Shaping an antibody Fv against an ArsR family transcriptional regulator

The surface that this Fv covers on its target, an ArsR family transcriptional regulator, has two chemical characters. A helical stretch rich in lysine and arginine lies under the light chain (LC). Beside it, the heavy chain (HC) covers strands that mix glutamate, valine and arginine, and reaches an acidic tail.

Target sequence: MIVFAEAADEPPIDALSELPPSAKLVYKVLEYDAPLTQSQLRDRTRLTKRTTRHALSILADANVVAEEVYPPDARMRQYRPVGGGIDDDPQVG

Starting Fv: VH: QVQLLESGAVLARPGTSVKISCKASGFKFSIAFMHWVKQRPGQGLEWIGGNDISKGKTMYDPKFQGRVTITADTSTSTVFMELSSLRSEDTAVYYCAREKSGRLSYWGQGTLVTVSS VL: DIQMTQSPSSLSASVGDRVTITCKASQDIDDKLSWYQQKPEKAPKSLIYYADFLADGVPSRFSGSGSGTDYTLTISSLQPEDFATYYCLQLYRYPYTFGGGTKVEIK

In silico complex, binder last:
């Protein structure tokens, strides 16, 4: 019953605070229900295909979402939240 | 800032192998999708294969299956491509690229492999 | 495998012209179509993804459209720096496949 995993890594406040509402919504749904495919995200958020893809692109650029192969069908991708920042290059000023 | 820095040009004999590298920086390598793309002189682009780094899973175009091996080293943020049994038609520029959000968003500078008979 | 048929293979146009390039997929690819620009001896550069999203830093004269199997790249007013070869790529299903390319030459 322990739910430590849902709050293990939180992105910096600046990474999320300037995101458009659709990206914040997608991120929030992923926090609760990840991993999810694009189709599953559309079902939960009621966003269009285009808006879902745009939101995920913004979140990926902000380094707060990871894309991975969807195990039941390797042609599909699923998404989960990750901590902000870059793995091994801290030279960003 | 994302960078993909490929290894230097190679001159090789037919029948030998070559292993080229692509060192990544500026993104989370451990969860990336990395790809290799071939371009023969004066020709178009051709996808060779890719690597889901987080899952350690590789996919290849069947045309290259059996002669190409794509690997990654997360400790050095480097993806590799080894091509064996080299032929003259393997003379090409080889690009590494990072897939993000439905595109190959960042590309290395390309590695020229020349196979001389 | 998904075949990507890109046309024309080459075209000549004047600065200021509207240019269109098409890619046709052998099956529905769910708008998972991207466009790239490549100049001689340079790596390709991403222009468009998900059929109609403009990549960062790409001038607004570039646009993408289409769905299903038929996709189009449009340059609304050709500039001298747009002399290049253009490629589409489907990212719907492995193996990923490029179109054959379109060389755009300035008249």
């Amino acid at each position: 019953m322990i739910v430590f995993a849902e709050a293990a890594d939180e992105p910096p406040i600046d990474a999320l605070s300037e995101l458009p509402p659709s990206a914040k919504l997608v991120y929030k749904v992923l926090e609760y229900d990840a991993p999810l495919t694009q189709s599953q995200l559309r079902d939960r958020t009621r966003l269009t295909k285009r808006t879902t893809r745009h939101a995920l692109s913004i979140l990926a650029d902000a380094n707060v979402v990871a894309e991975e192969v969807y195990p039941p069908d390797a042609r599909m991708r699923q998404y989960r939240p990750v901590g902000g920042g870059i793995d091994d290059d801290p030279q960003v000023g | 800032q994302v960078q993909l820095l490929e290894s230097g040009a190679v001159l090789a004999r037919p029948g030998t192998s070559v292993k080229i590298s692509c060192k990544a920086s500026g993104f989370k390598f451990s969860i990336a999708f990395m790809h290799w793309v071939k371009q023969r002189p004066g020709q178009g682009l051709e996808w060779i294969g890719g690597n889901d780094i987080s899952k350690g899973k590789t996919m290849y175009d069947p045309k290259f299956q059996g002669r190409v091996t794509i690997t990654a080293d997360t400790s050095t943020s480097t993806v590799f491509m080894e091509l064996s049994s080299l032929r003259s038609e393997d003379t090409a520029v080889y690009y590494c690229a990072r897939e993000k959000s439905g595109r190959l968003s960042y590309w290395g500078q390309g590695t020229l492999v020349t196979v001389s008979s | 495998d998904i075949q990507m048929t890109q046309s024309p293979s080459s075209l000549s146009a004047s600065v200021g012209d509207r240019v269109t390039i098409t890619c046709k997929a052998s099956q529905d690819i769910d708008d998972k179509l991207s466009w790239y620009q490549q100049k001689p001896e340079k790596a390709p550069k991403s222009l468009i993804y998900y059929a109609d999203f403009l990549a960062d830093g790409v001038p607004s004269r570039f646009s993408g459209s289409g769905s299903g199997t038929d996709y189009t790249l449009t340059i609304s007013s050709l500039q001298p720096e747009d002399f290049a070869t253009y490629y589409c790529l489907q990212l719907y299903r492995y193996p990923y496949t490029f179109g054959g390319g379109t060389k755009v030459e300035i008249k």

Binder residues are marked HC or LC, and unmarked residues belong to the target. Numbering is sequential along each chain. All structures and outcomes here are computed predictions, not measurements. Each trial mutates the template, meaning the best design so far.

Trial 1 changes HC lysine 28 to threonine and HC phenylalanine 33 to isoleucine. The predicted consequence is preserved binding. HC Thr28 gives up a hydrogen bond to the Gly83 backbone and contact with Asp87. HC Phe33 lies across Glu67, Glu68, Val69 and Arg77, whereas the smaller isoleucine reaches only Arg77. A new backbone hydrogen bond from HC Ser101 to Glu67 may offset these losses. The template stays.

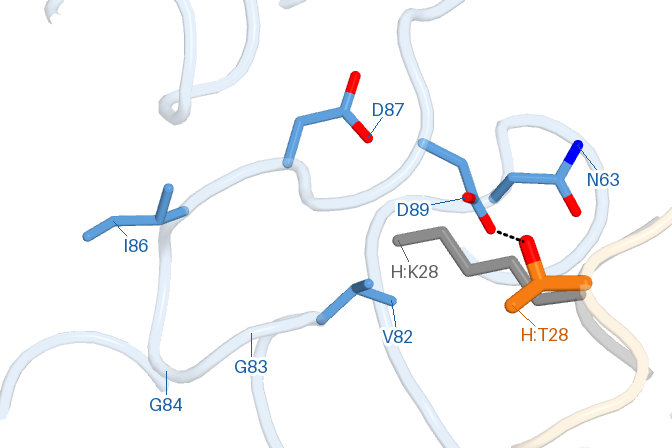
HC lysine 28 to threonine near Gly83, Asp87 and Asp89, with the old side chain gray, the new one orange and target residues blue. Dashes in these pictures mark polar contacts in a single prediction; only those that persist from model to model count as bonds in the text.

In trial 2, the variant with LC lysine 32 to glutamine and LC tyrosine 50 to aspartate is modelled as a severely compromised binder. LC Gln32 removes a positive charge from beside Arg53, and LC Asp50 forms a salt bridge with that arginine while still bonding to Gln38. This looks attractive locally, but the aromatic ring is gone, the binder shifts, and HC Lys100 loses its salt bridge to Asp61. Neither mutation is kept.

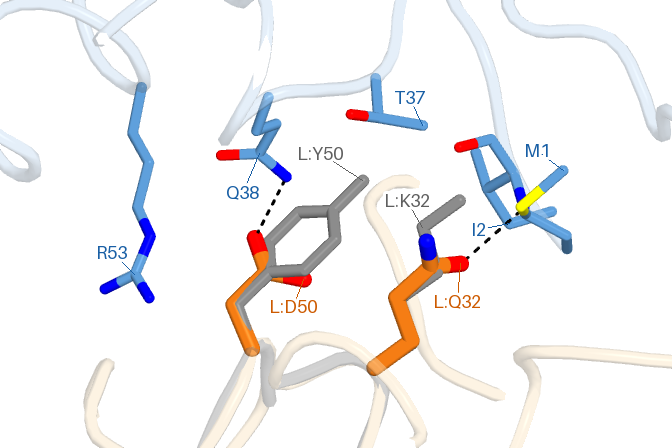
LC lysine 32 to glutamine and tyrosine 50 to aspartate near Gln38 and Arg53, with the old binder laid onto the new pose.

Trial 3, LC aspartate 31 to histidine, yields a binder expected to grip the target less firmly than the template. The aspartate pairs with Lys49, while the largely neutral histidine only grazes Arg53. HC contacts with Asp87 and Glu68 also lapse. The basic helix seems to favor a negative charge here, and LC Asp31 stays.

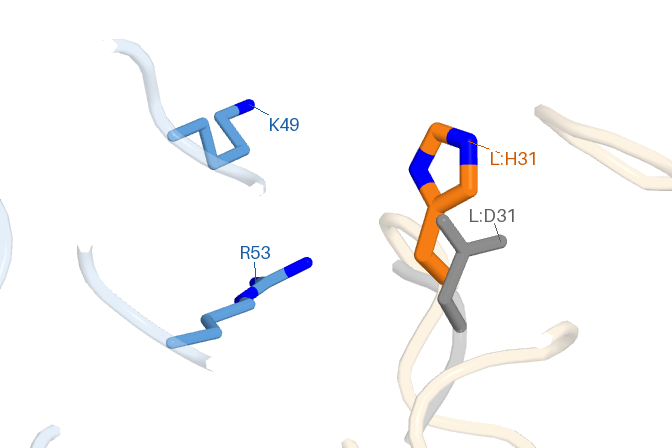
LC aspartate 31 to histidine beside Lys49 and Arg53.

Trial 4 takes LC tyrosine 96 to tryptophan, and the computed outcome for engagement of the target is no change. The tyrosine hydrogen bonds to Arg77, which the tryptophan hardly reaches. Elsewhere, HC Ile31 gains contact with Val82, and HC Asp52 replaces HC Phe33 against Glu68. The lost bond appears modest or compensated, and the template stands.

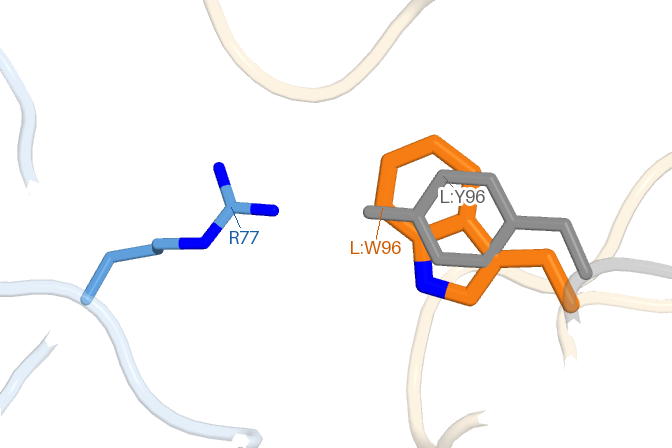
LC tyrosine 96 to tryptophan beside Arg77.

Trial 5 combines HC aspartate 52 to leucine with HC serine 101 to valine: a design predicted to be on par with the template. HC position 52 trades Val69 for Glu68, and HC Val101 touches Leu56 as well as Ser57. However, HC Phe33 leaves Glu68 and Arg77, and HC Lys55 approaches the similarly charged Arg80. Gains and losses may cancel, and the pair is set aside.

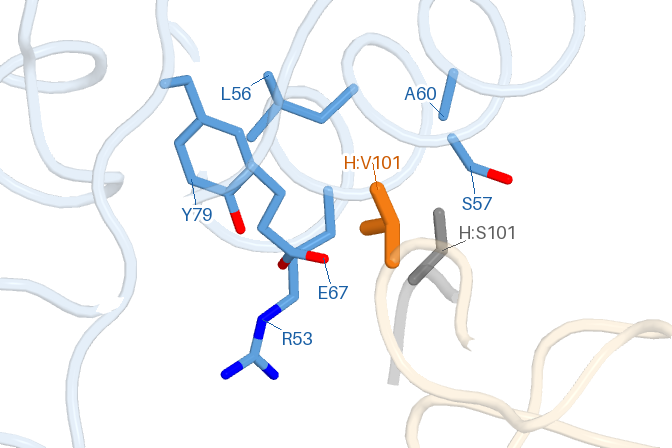
HC serine 101 to valine near Leu56, Ser57 and Ala60.

Trial 6 changes HC serine 54 to lysine and LC tyrosine 50 to aspartate. The predicted consequence is greatly weakened binding. In the template, HC Ser54 skims Glu68 and LC Tyr50 engages Gln38 and Arg53. The variant cannot be placed reliably on the target, so its contacts explain nothing. Sharing LC Asp50 with trial 2 casts suspicion on that mutation, though neither trial isolates it. The template is retained.

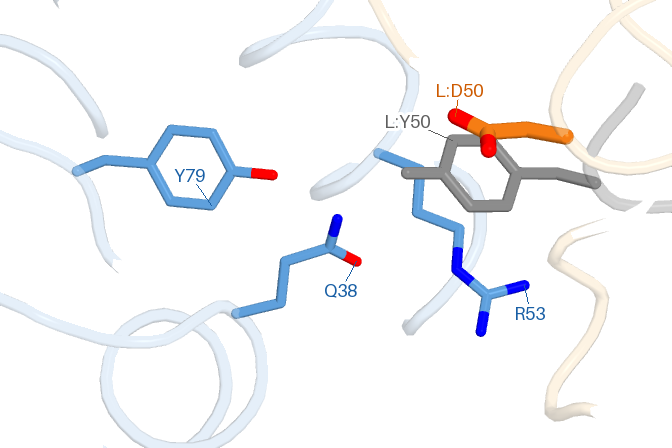
LC tyrosine 50 to aspartate with Gln38, Arg53 and Tyr79.

In trial 7, the variant with HC phenylalanine 33 to methionine and LC tyrosine 49 to tryptophan behaves, in the prediction, as the template's equal. The methionine keeps only Arg77 among the ring's partners. LC Trp49, in the framework, rests against Ser57 where the tyrosine makes a hydrogen bond. New contacts from HC Ile31 to Val82 and HC Ser101 to Glu67 may compensate. The template does not change.

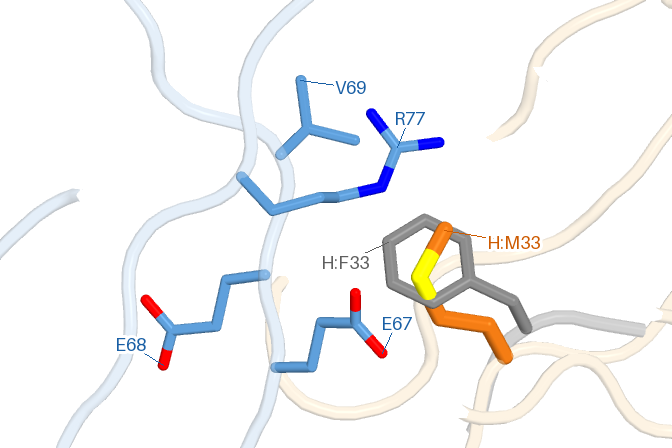
HC phenylalanine 33 to methionine facing Glu67, Glu68, Val69 and Arg77.

Trial 8, HC lysine 55 to glutamine with HC lysine 100 to arginine, yields a binder expected to grip more firmly. HC Gln55 exchanges a salt bridge with Glu68 for contact with Val69 and a hydrogen bond to its backbone. HC Arg100 still touches Ala60 and pairs with Asp61, and it adds a hydrogen bond to the Ala60 backbone. Either new bond could contribute, and both mutations enter the template.

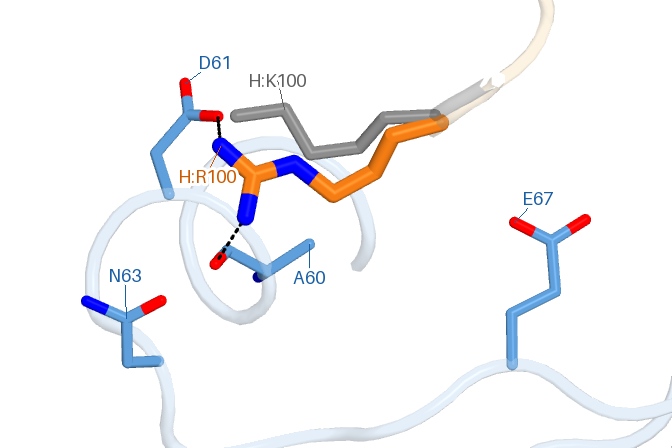
HC lysine 100 to arginine near Ala60 and Asp61.

Trial 9 takes LC tyrosine 50 to serine and LC phenylalanine 53 to tyrosine, and the computed outcome is a large loss of engagement. The short serine loses the Gln38 hydrogen bond and scarcely reaches Arg53. LC Tyr53 bonds to the Arg50 backbone but also leaves Arg53. That arginine thus loses the cover of both rings, a plausible cause. The pair is discarded.

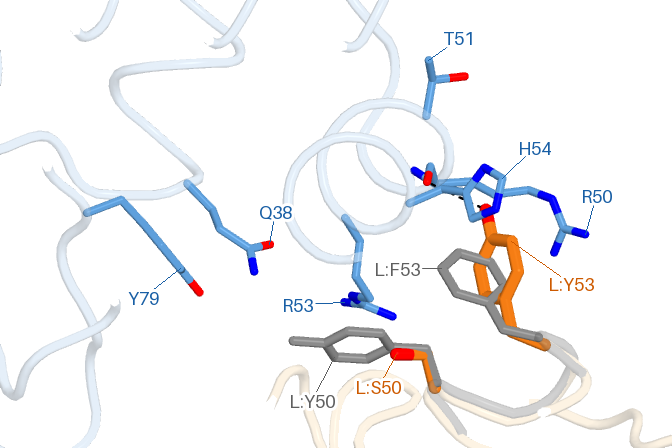
LC tyrosine 50 to serine and phenylalanine 53 to tyrosine around Gln38, Arg50, Arg53 and His54.

Trial 10 pairs LC tyrosine 50 to leucine with LC phenylalanine 53 to tyrosine: by prediction, a far poorer binder than the template. Leucine does lie against Arg53, but it cannot bond to Gln38. LC Tyr53 again leaves Arg53 while bonding to Arg50, and LC Asp31 loses its salt bridge to Lys49. An aliphatic side chain may be a poor substitute for a flat ring, or the shared LC Tyr53 may be harmful. Neither is kept.

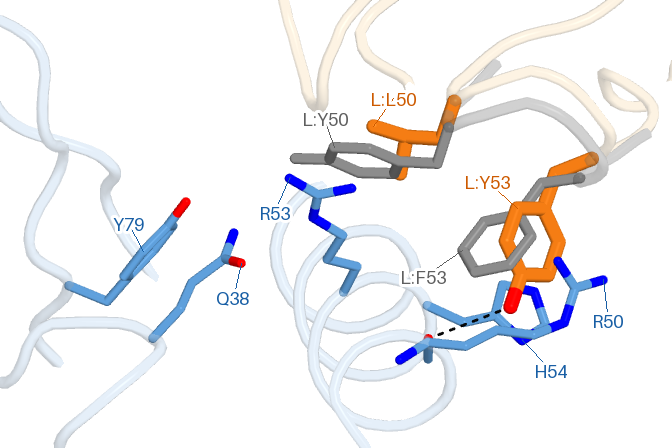
LC tyrosine 50 to leucine and phenylalanine 53 to tyrosine around Gln38, Arg50, Arg53 and His54.

Trial 11 changes HC phenylalanine 33 to tyrosine and HC serine 101 to threonine. The modelled consequence is sharply weakened binding. HC Tyr33 bonds to the Val69 backbone but withdraws from Glu67 and Glu68. HC Thr101 keeps the backbone bond to Glu67 and loses Ser57. These modest changes do not readily explain so large a loss. The template stays.

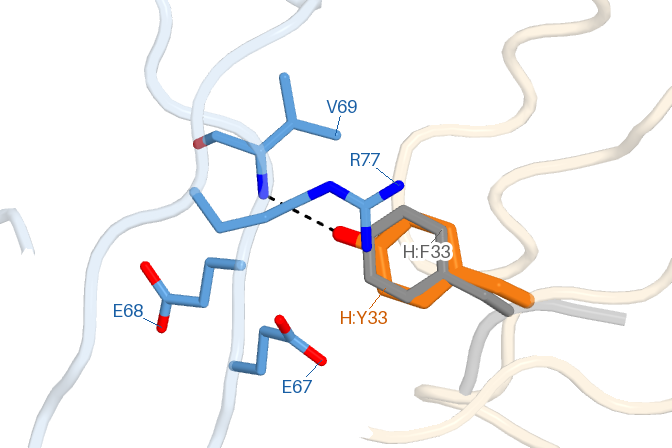
HC phenylalanine 33 to tyrosine facing Glu67, Glu68, Val69 and Arg77.

In trial 12, the variant with LC lysine 32 to tryptophan and LC tyrosine 50 to tryptophan is modelled as equivalent to the template. LC position 32 moves from Arg53 to Arg77, and LC Trp50 stays against Arg53 without bonding to Gln38. HC Phe33 loses most of its contacts, while HC Ser54 gains a bond to Glu68. Although not adopted, this variant suggests that the ring at LC position 50 matters more than the hydroxyl.

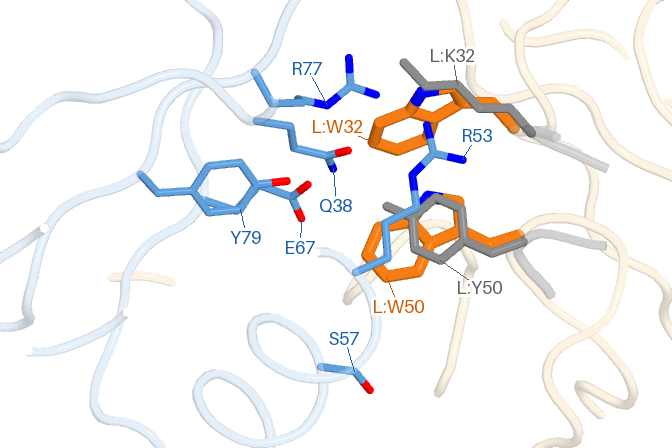
LC lysine 32 and tyrosine 50, each to tryptophan, near Gln38, Arg53 and Arg77.

Trial 13, HC phenylalanine 33 to methionine with LC lysine 32 to valine, yields a firmer predicted grip. The methionine again retains only Arg77, while HC Ser54 and HC Gln55 gain hydrogen bonds to Glu68 and HC Ile31 meets Val82. LC Val32 just brushes Arg53, where the lysine presses a like charge against it. Relief of repulsion is plausible, perhaps masked in trials 2 and 12 by the replacement of LC Tyr50, but it is not isolated. Both mutations join the template.

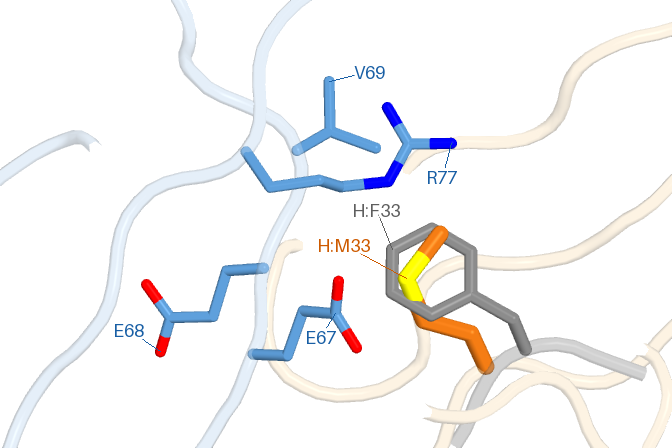
HC phenylalanine 33 to methionine beside Glu67, Glu68, Val69 and Arg77.

Trial 14 takes LC arginine 93 to glutamine, and the computed outcome for engagement is an improvement. Both side chains lie against Arg75, but glutamine does so without a positive charge. HC Met33 also gains contact with Glu67. This lone mutation can take the credit, probably because it removes repulsion while preserving contact, and it is carried forward.

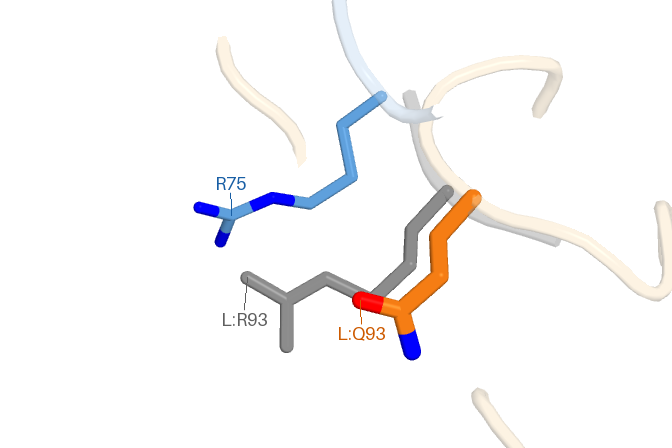
LC arginine 93 to glutamine beside Arg75.

Trial 15 combines HC arginine 100 to leucine with HC arginine 103 to tyrosine: expected to bind on par with the template. The leucine still touches Ala60 but forfeits the bond to its backbone and the Asp61 salt bridge. HC position 103 has no lasting contact before or after. The polar contacts of HC Arg100 therefore look dispensable, a caution against crediting them for trial 8. The template stands.

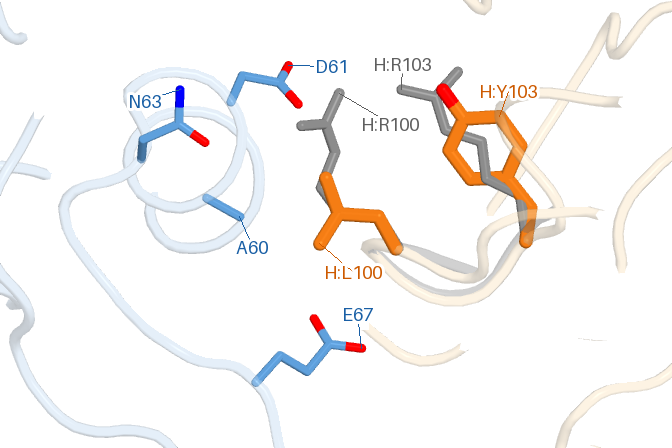
HC arginine 100 to leucine and arginine 103 to tyrosine, with Ala60 and Asp61.

Trial 16 changes HC methionine 33 to isoleucine and HC arginine 100 to glutamine. The predicted consequence is preserved binding. The isoleucine only skims Glu67 and Arg77, and the glutamine makes glancing contact where the arginine bonds to Ala60 and Asp61. Hydrogen bonds from HC Ser54 to Glu68 and LC Tyr49 to Ser57 vanish too. The contacts do not explain this tolerance, and the template is unchanged.

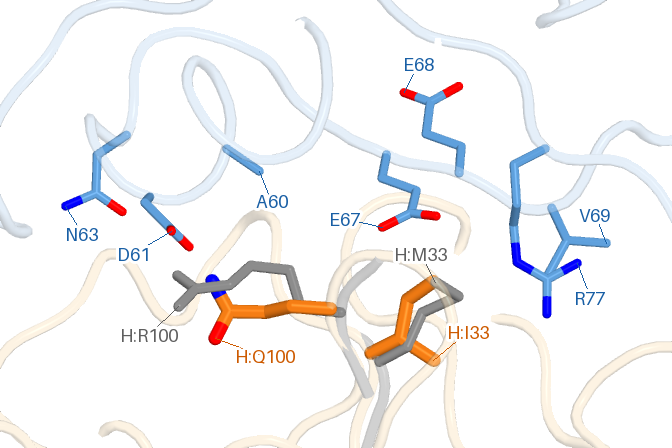
HC methionine 33 to isoleucine and arginine 100 to glutamine near Ala60, Asp61, Glu67 and Arg77.

In trial 17, the variant with HC lysine 28 to glutamate is modelled as an equivalent binder. The lysine rests on Asp87, whereas the glutamate finds no stable partner and the binder shifts. This contact with the acidic tail seems to contribute little, and the mutation is not kept.

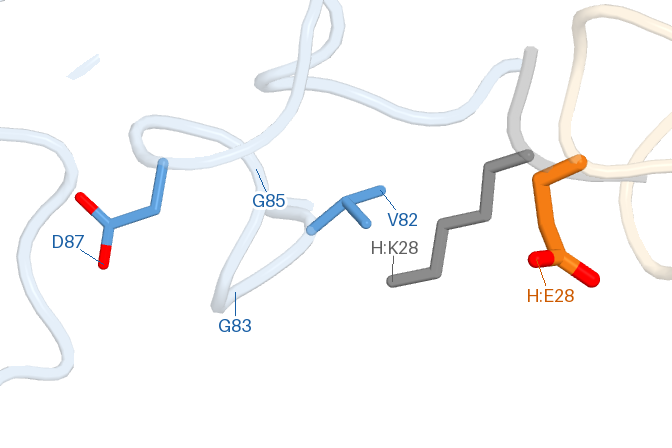
HC lysine 28 to glutamate near Val82, Gly83 and Asp87.

The best design overall is the template left by trial 14, carrying HC Met33, HC Gln55, HC Arg100, LC Val32 and LC Gln93. It is predicted to bind far better than the starting Fv, and its interface is modelled with confidence.

Final Fv: VH: QVQLLESGAVLARPGTSVKISCKASGFKFSIAMMHWVKQRPGQGLEWIGGNDISQGKTMYDPKFQGRVTITADTSTSTVFMELSSLRSEDTAVYYCARERSGRLSYWGQGTLVTVSS VL: DIQMTQSPSSLSASVGDRVTITCKASQDIDDVLSWYQQKPEKAPKSLIYYADFLADGVPSRFSGSGSGTDYTLTISSLQPEDFATYYCLQLYQYPYTFGGGTKVEIK

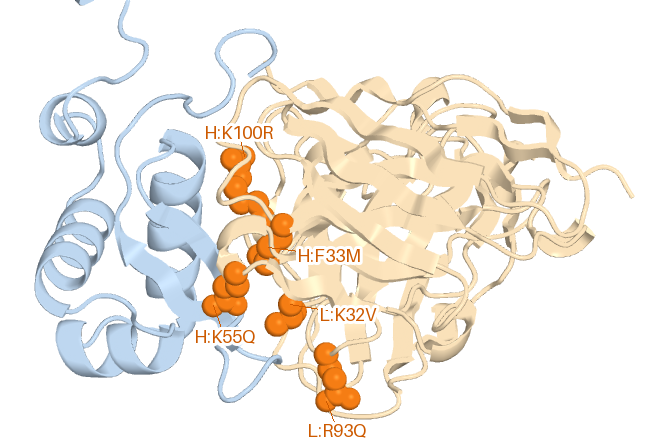
The final complex, with the target pale blue, the binder pale orange and side chains that differ from the start as orange spheres.

On the target's basic helix, the predictions favor acids and aromatic rings. LC Asp30, LC Asp31 and LC Asp52 together engage Lys49, Arg50 and Arg53, although only LC Asp31 is tested. LC Tyr50 and LC Phe53 cover Arg53. Every variant lacking a ring at LC position 50 fares far worse, always alongside a second mutation, while the tryptophan variant holds level. Near Arg53 and Arg75, the predictions favor neutral side chains, valine at LC position 32 and glutamine at LC position 93, with cleaner evidence for the latter.

Over the strands, they favor HC Met33 against Glu67 and Arg77, and neutral polar residues at HC positions 54 and 55 beside Glu68, with HC Glu99 and LC Tyr96 bonding to Arg77. Arginine suits HC position 100, though that site and HC position 28 tolerate quite different side chains. The choices to avoid, on these predictions, are positive charges beside the target's arginines, loss of the acid at LC position 31, the pairing of HC Tyr33 with HC Thr101, and removal of the aromatic cover over Arg53.